# Fitting a helical minibinder to glutathione S-transferase A

The starting design is a 67-residue minibinder with three helices, and the model cannot settle on how it sits against its target, the C-terminal domain of guinea pig (Cavia porcellus) glutathione S-transferase A.

Target sequence: DTKERLLIDMYTEGMTDLYELFFKVILAPPEEKDAAKSLIKDRAKNRFLPAFEKVLKSHGQGYLVGNKLSKADILLTELLYMVEEFDASLLANFTLLQALKTRVSNLPNVKKFLQPGSQRKPF

Starting design: MIKRLIALLAVRVAVIQIVDNGYGSDDELDRILEYKSRVPKIAEKNKDDPEKLKEIMISLMEYIKSN

The two are predicted to dock like this:
Amino acid sequence: DTKERLLIDMYTEGMTDLYELFFKVILAPPEEKDAAKSLIKDRAKNRFLPAFEKVLKSHGQGYLVGNKLSKADILLTELLYMVEEFDASLLANFTLLQALKTRVSNLPNVKKFLQPGSQRKPF
Amino acid sequence: MIKRLIALLAVRVAVIQIVDNGYGSDDELDRILEYKSRVPKIAEKNKDDPEKLKEIMISLMEYIKSN
Repeated sequence: DTKERLLIDMYTEGMTDLYELFFKVILAPPEEKDAAKSLIKDRAKNRFLPAFEKVLKSHGQGYLVGNKLSKADILLTELLYMVEEFDASLLANFTLLQALKTRVSNLPNVKKFLQPGSQRKPF
Repeated sequence: MIKRLIALLAVRVAVIQIVDNGYGSDDELDRILEYKSRVPKIAEKNKDDPEKLKEIMISLMEYIKSN
């Protein structure tokens, strides 16, 4: 579906801005890391997490697009793990995002990637 | 944190490569998950070498920016 593909691409691009901030935190000099971390907290709490929570609320379905798993859900789930590792309190008020993270993580193919010893040959 | 970011970037790289290779949408998710599994192995192999992990992260990001 062309409309679904456009939404998937749009949501995927929307995620780029947040994970680029994580990229920059890892590379930042020590004296700049606190400011960079504060920016991530602000952008996640006030912009990115509310935006995607609103998408899920708007249609009441368990996936971002088309009531079925797409690459946007996989990317978002990985981003949510990153956010949780960074500061677990950021997800506390986003119950639909928490449910999506759990739902995607429990899919059989995705679950294989999360378990120790399920690795494939090196990249 | 860096290993988690590497996993996320690997999924993004897989999406680019699957689109470039023209795979159908039915197989897309399985192939994304397959590519995703490769990068955590490299990250685990280098878990005691933070500079190598940074190199891997930078390489993935450069690939994404170029495509």

Every structure and binding effect here is a model prediction, and none is an experimental result. Each variant is made from the best design so far and compared with it.

## Along the first two helices

Problem: What happens with glycine in place of Arg4 and asparagine in place of Leu5, early in the binder's first helix?

Solution: The pair is predicted to impair binding and is dropped. Neither design has a reliable placement, so contacts offer no explanation. Both new residues are poorer helix formers, which may matter, but their effects cannot be separated.

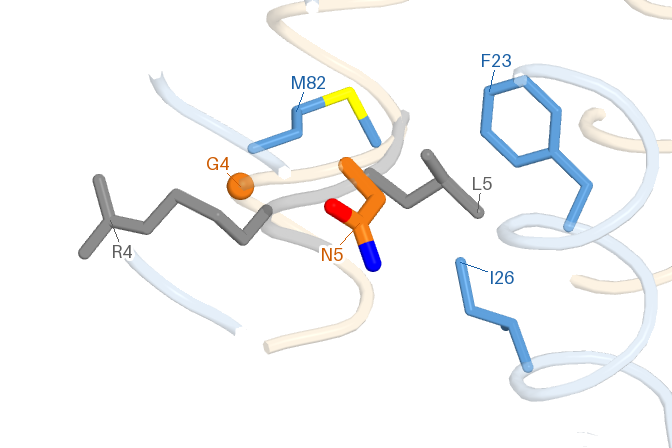
Glycine and asparagine (orange) in place of Arg4 and Leu5 (gray), with the old binder laid onto the new pose and target Phe23, Ile26 and Met82 in blue. These views use one predicted model apiece and draw its polar contacts as dashes; the text counts only contacts that most of the models share.

Problem: How does tyrosine in place of Glu28, in the binder's second helix, fare?

Solution: Predicted affinity is about the same. The new ring rests against target Lys71, whose long carbon chain can suit an aromatic neighbor, but the contact brings no clear advantage. Glu28 stays.

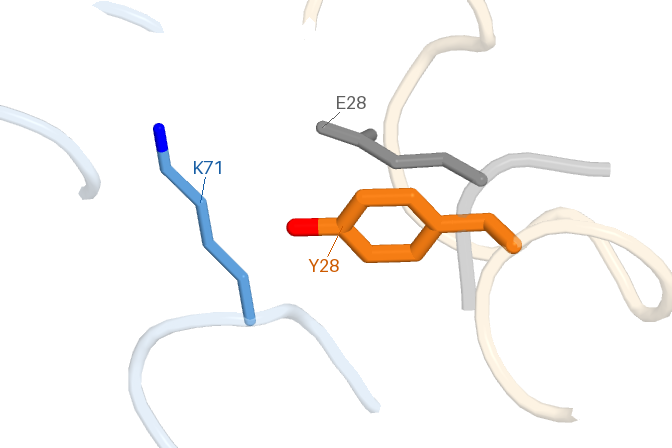
Tyrosine in place of Glu28, with target Lys71.

Problem: What about glycine in place of Lys36, farther along that helix?

Solution: By the model, this variant is less likely to bind, so Lys36 remains. The binder's position is uncertain both before and after. Glycine removes a positive charge and tends to loosen helices, and either could contribute.

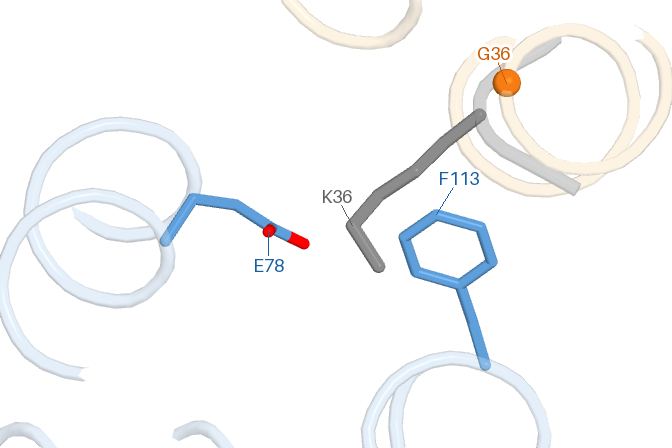
Glycine in place of Lys36, with target Glu78 and Phe113.

Problem: What does methionine in place of Pro40, also in the second helix, do?

Solution: Predicted affinity increases greatly, and this becomes the best design so far. The binder now takes a defined position, yet Met40 makes no lasting contact with the target. The likely benefit is internal: proline lacks the backbone hydrogen that helical hydrogen bonding needs, so replacing it may let the helix present its binding face properly.

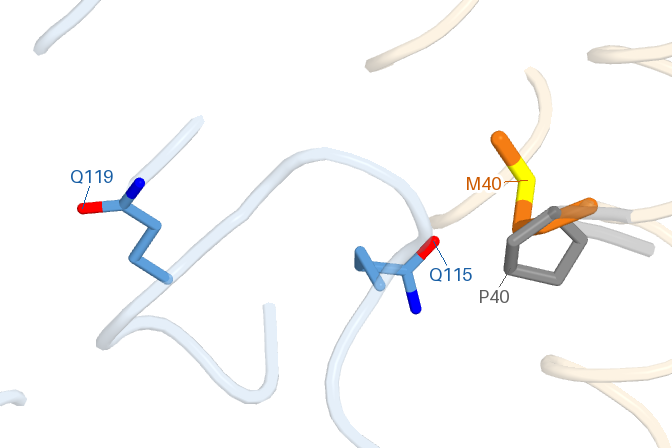
Methionine in place of Pro40, with target Gln115 and Gln119.

## The helix faces and the N terminus

Problem: With Met40 carried forward, what follows from arginine in place of Leu33 in the second helix?

Solution: The swap is predicted to impair binding severely, and Leu33 is kept. Leucine lies against target Val110 and Phe113, while arginine retains only Phe113. The binder also shifts: its Met1 and Arg4 lose hydrogen bonds to target Glu85 and Phe123, and its Leu8 leaves target Leu75. A long, charged side chain appears to fit this nonpolar patch poorly enough to disturb distant contacts.

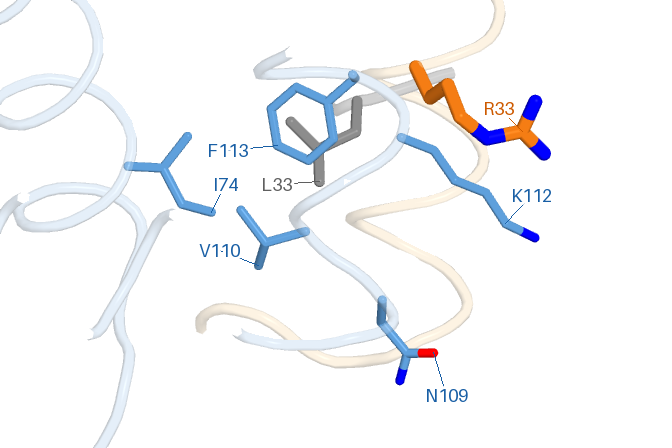
Arginine in place of Leu33, with target Ile74, Val110 and Phe113.

Problem: How does the design respond to phenylalanine in place of Met1, at the binder's N terminus?

Solution: It is far less likely to bind, by the model, so Met1 stays. The ring keeps methionine's contacts with target Ile26, Met82, Glu85 and Phe86, and adds Phe22. Elsewhere, however, binder Leu8 parts from target Leu75, and binder Lys36 from target Glu78. Flexible methionine may fill this hydrophobic site without unseating the helices as a rigid ring seems to.

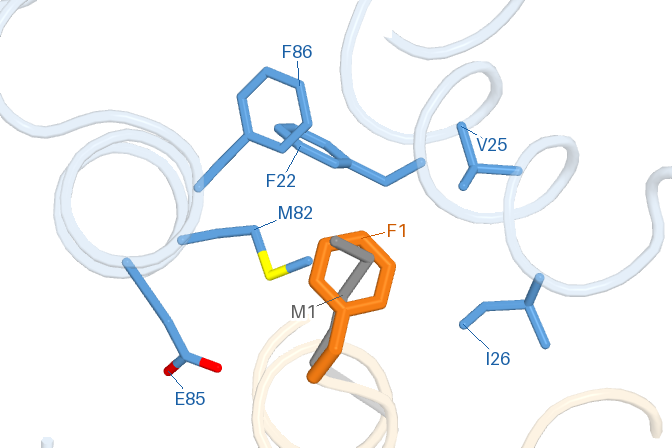
Phenylalanine in place of Met1, with target Phe22, Ile26, Met82 and Phe86.

Problem: What comes of tyrosine in place of both Val11 in the first helix and Asp30 in the second?

Solution: Predicted affinity decreases sharply, and neither swap is kept. Val11 touches target Leu75 and Glu78, whereas Tyr11 gives up Leu75, reaches Ile74 and Phe123, and hydrogen bonds to the Pro122 backbone. Binder Tyr30 trades a salt bridge with target Lys112 for packing against Lys112 and Phe113. Contacts form elsewhere, but binder Met1 loses target Met82 and Glu85, and binder Leu8 loses target Leu75. Extra bulk or the missing charge pair could be responsible.

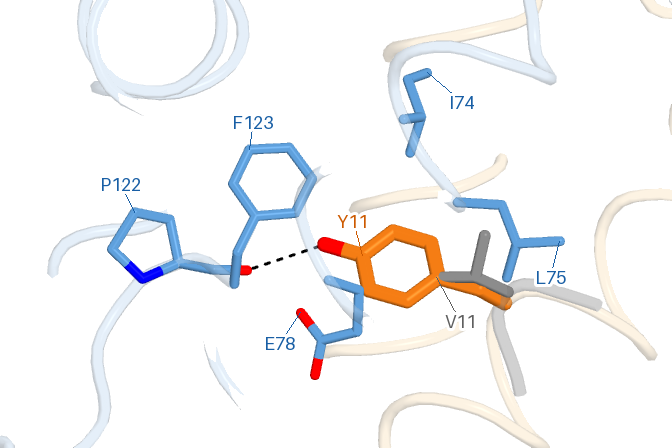
Tyrosine in place of Val11, with target Ile74, Leu75, Glu78, Pro122 and Phe123.

Problem: What is the effect of proline in place of Leu29, early in the second helix?

Solution: This is predicted to impair binding greatly, so Leu29 remains. Leucine meets target Leu69, Lys71 and Ile74. Proline loses Lys71, although binder Ile32 picks up target Ile74. Such modest contact changes hardly explain so large a drop, and strain on the helix backbone is a plausible cause.

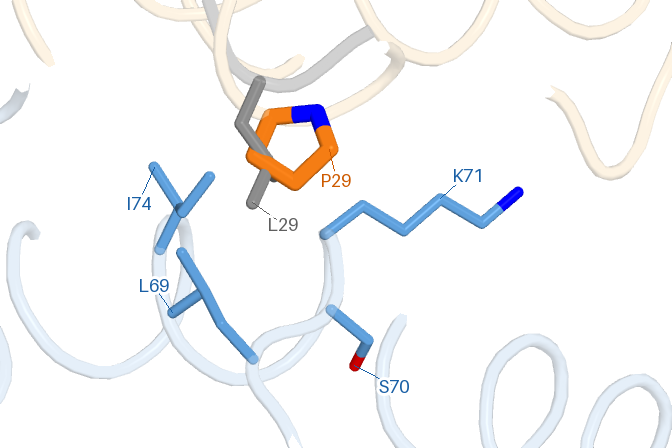
Proline in place of Leu29, with target Leu69, Lys71 and Ile74.

Problem: How do glycine in place of Ala7 and glutamate in place of Val15, both in the first helix, work out?

Solution: Together they are predicted to improve binding, and both join the best design so far. Binder position 7 only grazes target Glu78 either way. Glu15 lies against target Lys71 as valine does, and its negative charge may suit that lysine, especially with binder Arg12 now close by, though no salt bridge appears.

Elsewhere, binder Met1 exchanges target Met82 for Phe22, binder Tyr23 gains target Ser70, and binder Arg4 and Arg12 lose hydrogen bonds. The picture is mixed, and neither swap can be credited alone.

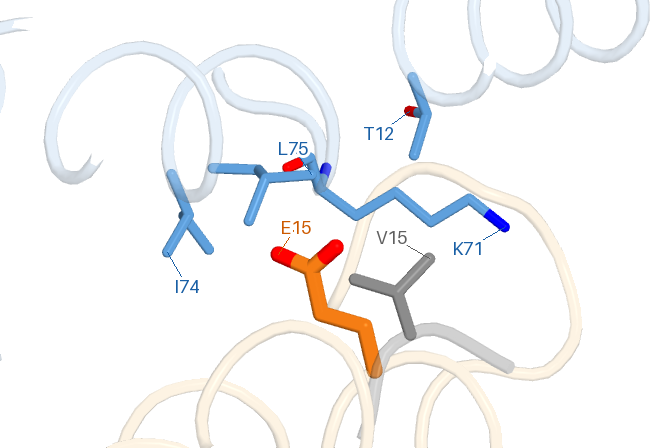
Glutamate in place of Val15, with target Thr12, Lys71, Ile74 and Leu75.

## The connecting loop and the flanking helices

Problem: What happens with valine in place of Gly24, in the loop between the binder's first two helices?

Solution: The variant is more likely to bind, by the model, and becomes the best design so far. Glycine has no stable hold on the target. Valine nestles among target Leu69, Ser70, Lys71 and Ile74, and its backbone hydrogen bonds to that of Leu69. Binder Asp20 also gains a backbone hydrogen bond to target Arg5, while binder Ile58 leaves target Leu27. A compact branched side chain probably fills spare room and steadies the loop.

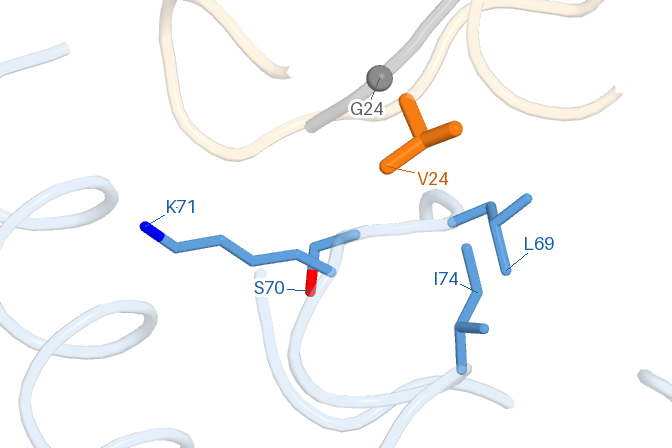
Valine in place of Gly24, with target Leu69, Ser70, Lys71 and Ile74.

Problem: What does histidine in place of Arg12, in the first helix, change?

Solution: Predicted affinity holds roughly level, and Arg12 stays. Arginine touches target Thr12 and Leu75 and forms a salt bridge with Glu13, but sits near the positive Lys71. Histidine keeps Leu75 and both packs against and hydrogen bonds to target Tyr19. Losing an attraction and a repulsion while gaining a partner may simply even out.

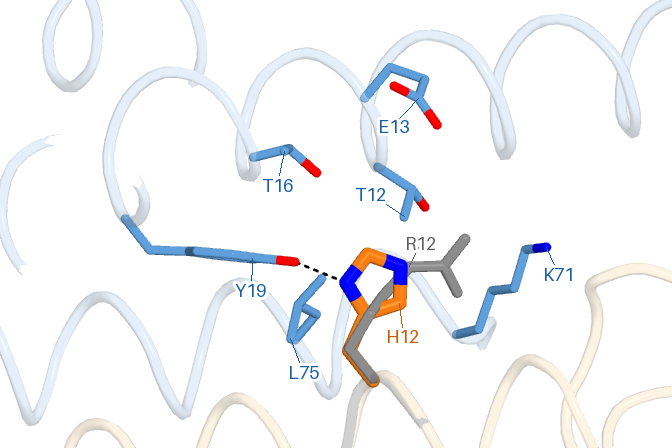
Histidine in place of Arg12, with target Glu13, Tyr19, Lys71 and Leu75.

Problem: How about alanine in place of Lys54, in the binder's third helix?

Solution: The model finds it about as likely to bind, and Lys54 is retained. Lysine leans on target Ile26 and Leu27, and the short alanine loses both. That packing apparently contributes little.

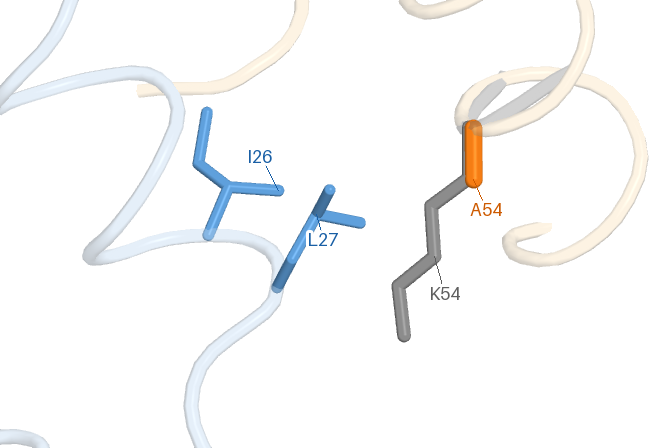
Alanine in place of Lys54, with target Ile26 and Leu27.

Problem: Back in the loop, what follows from glycine in place of Asn21 and aspartate in place of Tyr23?

Solution: Predicted binding is essentially unchanged, and the pair is set aside. Binder position 21 only brushes the target in either form. Tyr23 hydrogen bonds to target Glu4 and also touches Ile8, Lys68 and Ser70, while Asp23 holds just Lys68, with a salt bridge. Binder Val19 and Asp20 lose contacts too. The new charge pair may offset these losses.

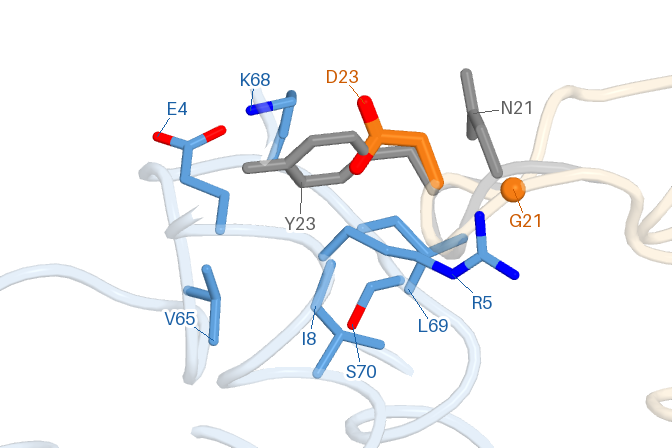
Aspartate in place of Tyr23 and glycine in place of Asn21, with target Glu4, Arg5, Ile8 and Lys68.

Problem: And arginine in place of Tyr23, on its own?

Solution: There is little change in predicted affinity, so Tyr23 stays. Arginine keeps target Ile8 and Lys68, forms a salt bridge with Glu4, and hydrogen bonds to the backbones of Val65, Lys68 and Leu69. Meanwhile, binder Val24 loses its backbone bond to target Leu69. That loss, and the competition polar contacts face from water, may cancel the gains.

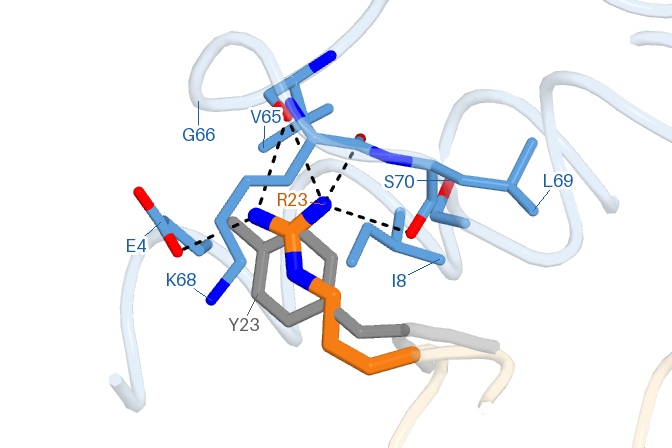
Arginine in place of Tyr23, with target Glu4, Ile8, Val65, Lys68 and Leu69.

## The sides of the helical bundle

Problem: What does isoleucine in place of Lys65, near the end of the third helix, do?

Solution: It leaves predicted binding about where it is, and is not carried forward. Lysine's salt bridge with target Glu20 disappears, and isoleucine finds no steady partner on the target. A charge pair so near the chain's end may be worth little.

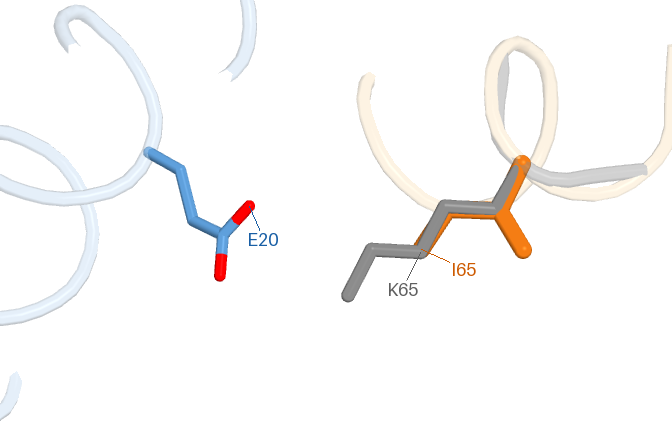
Isoleucine in place of Lys65, with target Glu20.

Problem: What if glutamate in place of Leu9, in the first helix, accompanies isoleucine in place of Lys65?

Solution: Predicted affinity decreases, and both swaps are dropped. Leu9 rests on target Tyr19, whereas Glu9 meets target Phe23. The bridge to target Glu20 goes again, and binder Arg12 moves to target Tyr19, abandoning Thr12 and its bridge with Glu13. Since Ile65 alone is neutral, Glu9 is the likely cause, perhaps because a carboxylate is poorly accommodated beside aromatic rings.

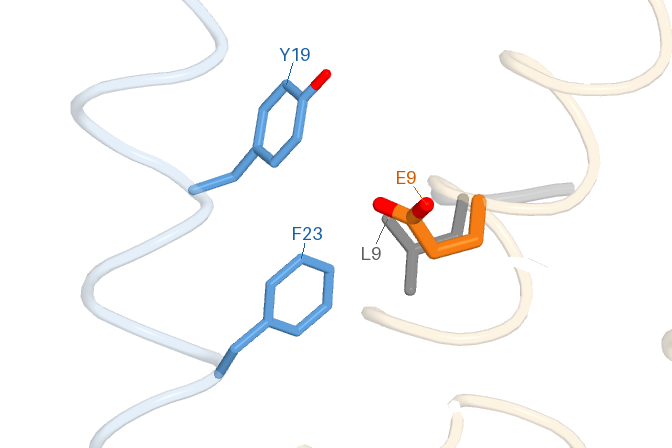
Glutamate in place of Leu9, with target Tyr19 and Phe23.

Problem: How does aspartate in place of Glu34, in the second helix, compare?

Solution: By the model, binding is about equally likely, and Glu34 remains. Both acids merely skim target Phe113, so shortening the side chain probably has little to disturb.

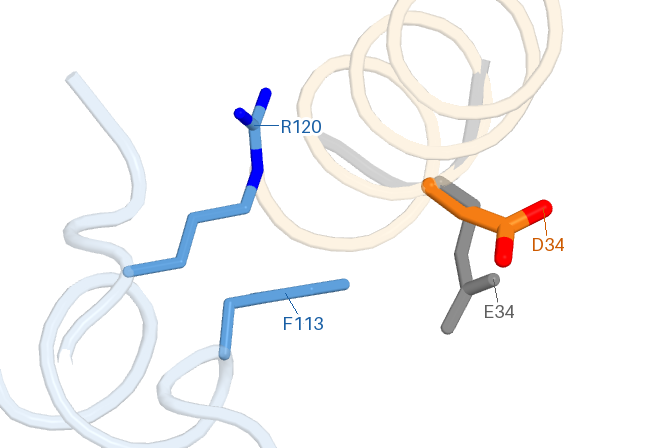
Aspartate in place of Glu34, with target Phe113 and Arg120.

## The whole interface

The overall best design carries Gly7, Glu15, Val24 and Met40. By the model, it is far more likely to bind than the start, and its interface is confidently placed.

Final design: MIKRLIGLLAVRVAEIQIVDNGYVSDDELDRILEYKSRVMKIAEKNKDDPEKLKEIMISLMEYIKSN

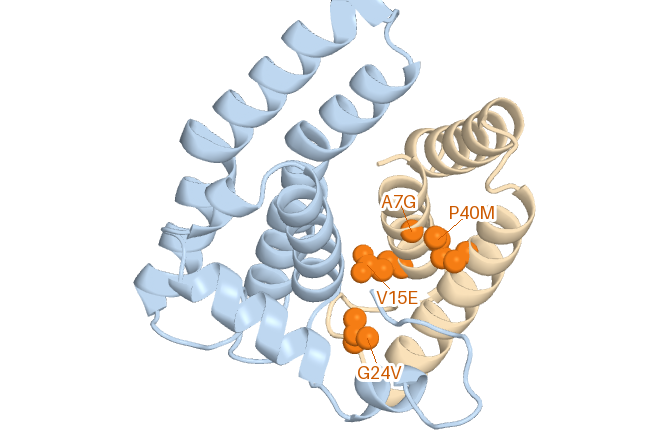
The final complex, with the target pale blue, the binder pale orange and the side chains that differ from the start as orange spheres.

What does this target want? The predictions favor nonpolar, aliphatic side chains at binder Met1, Leu5, Leu8 and Leu9, covering a target surface that includes Tyr19, Phe22, Phe23, Ile26, Leu75 and Met82. On the second helix, they favor Leu29 and Leu33 against target Ile74, Val110 and Phe113, with binder Asp30 and Lys36 pairing with target Lys112 and Glu78. Around target Lys71, they favor a compact valine at binder position 24, and glutamate at 15 when accompanied by glycine at 7.

The model tolerates the alternatives tried at binder positions 12, 21, 23, 28, 34, 54 and 65. It disfavors proline within the second helix, glycine at 36, charge at 33 and probably 9, and aromatic bulk at 1 or at 11 and 30 together. Overall, predicted binding seems best served by intact helices and side chains that fit without displacing contacts elsewhere.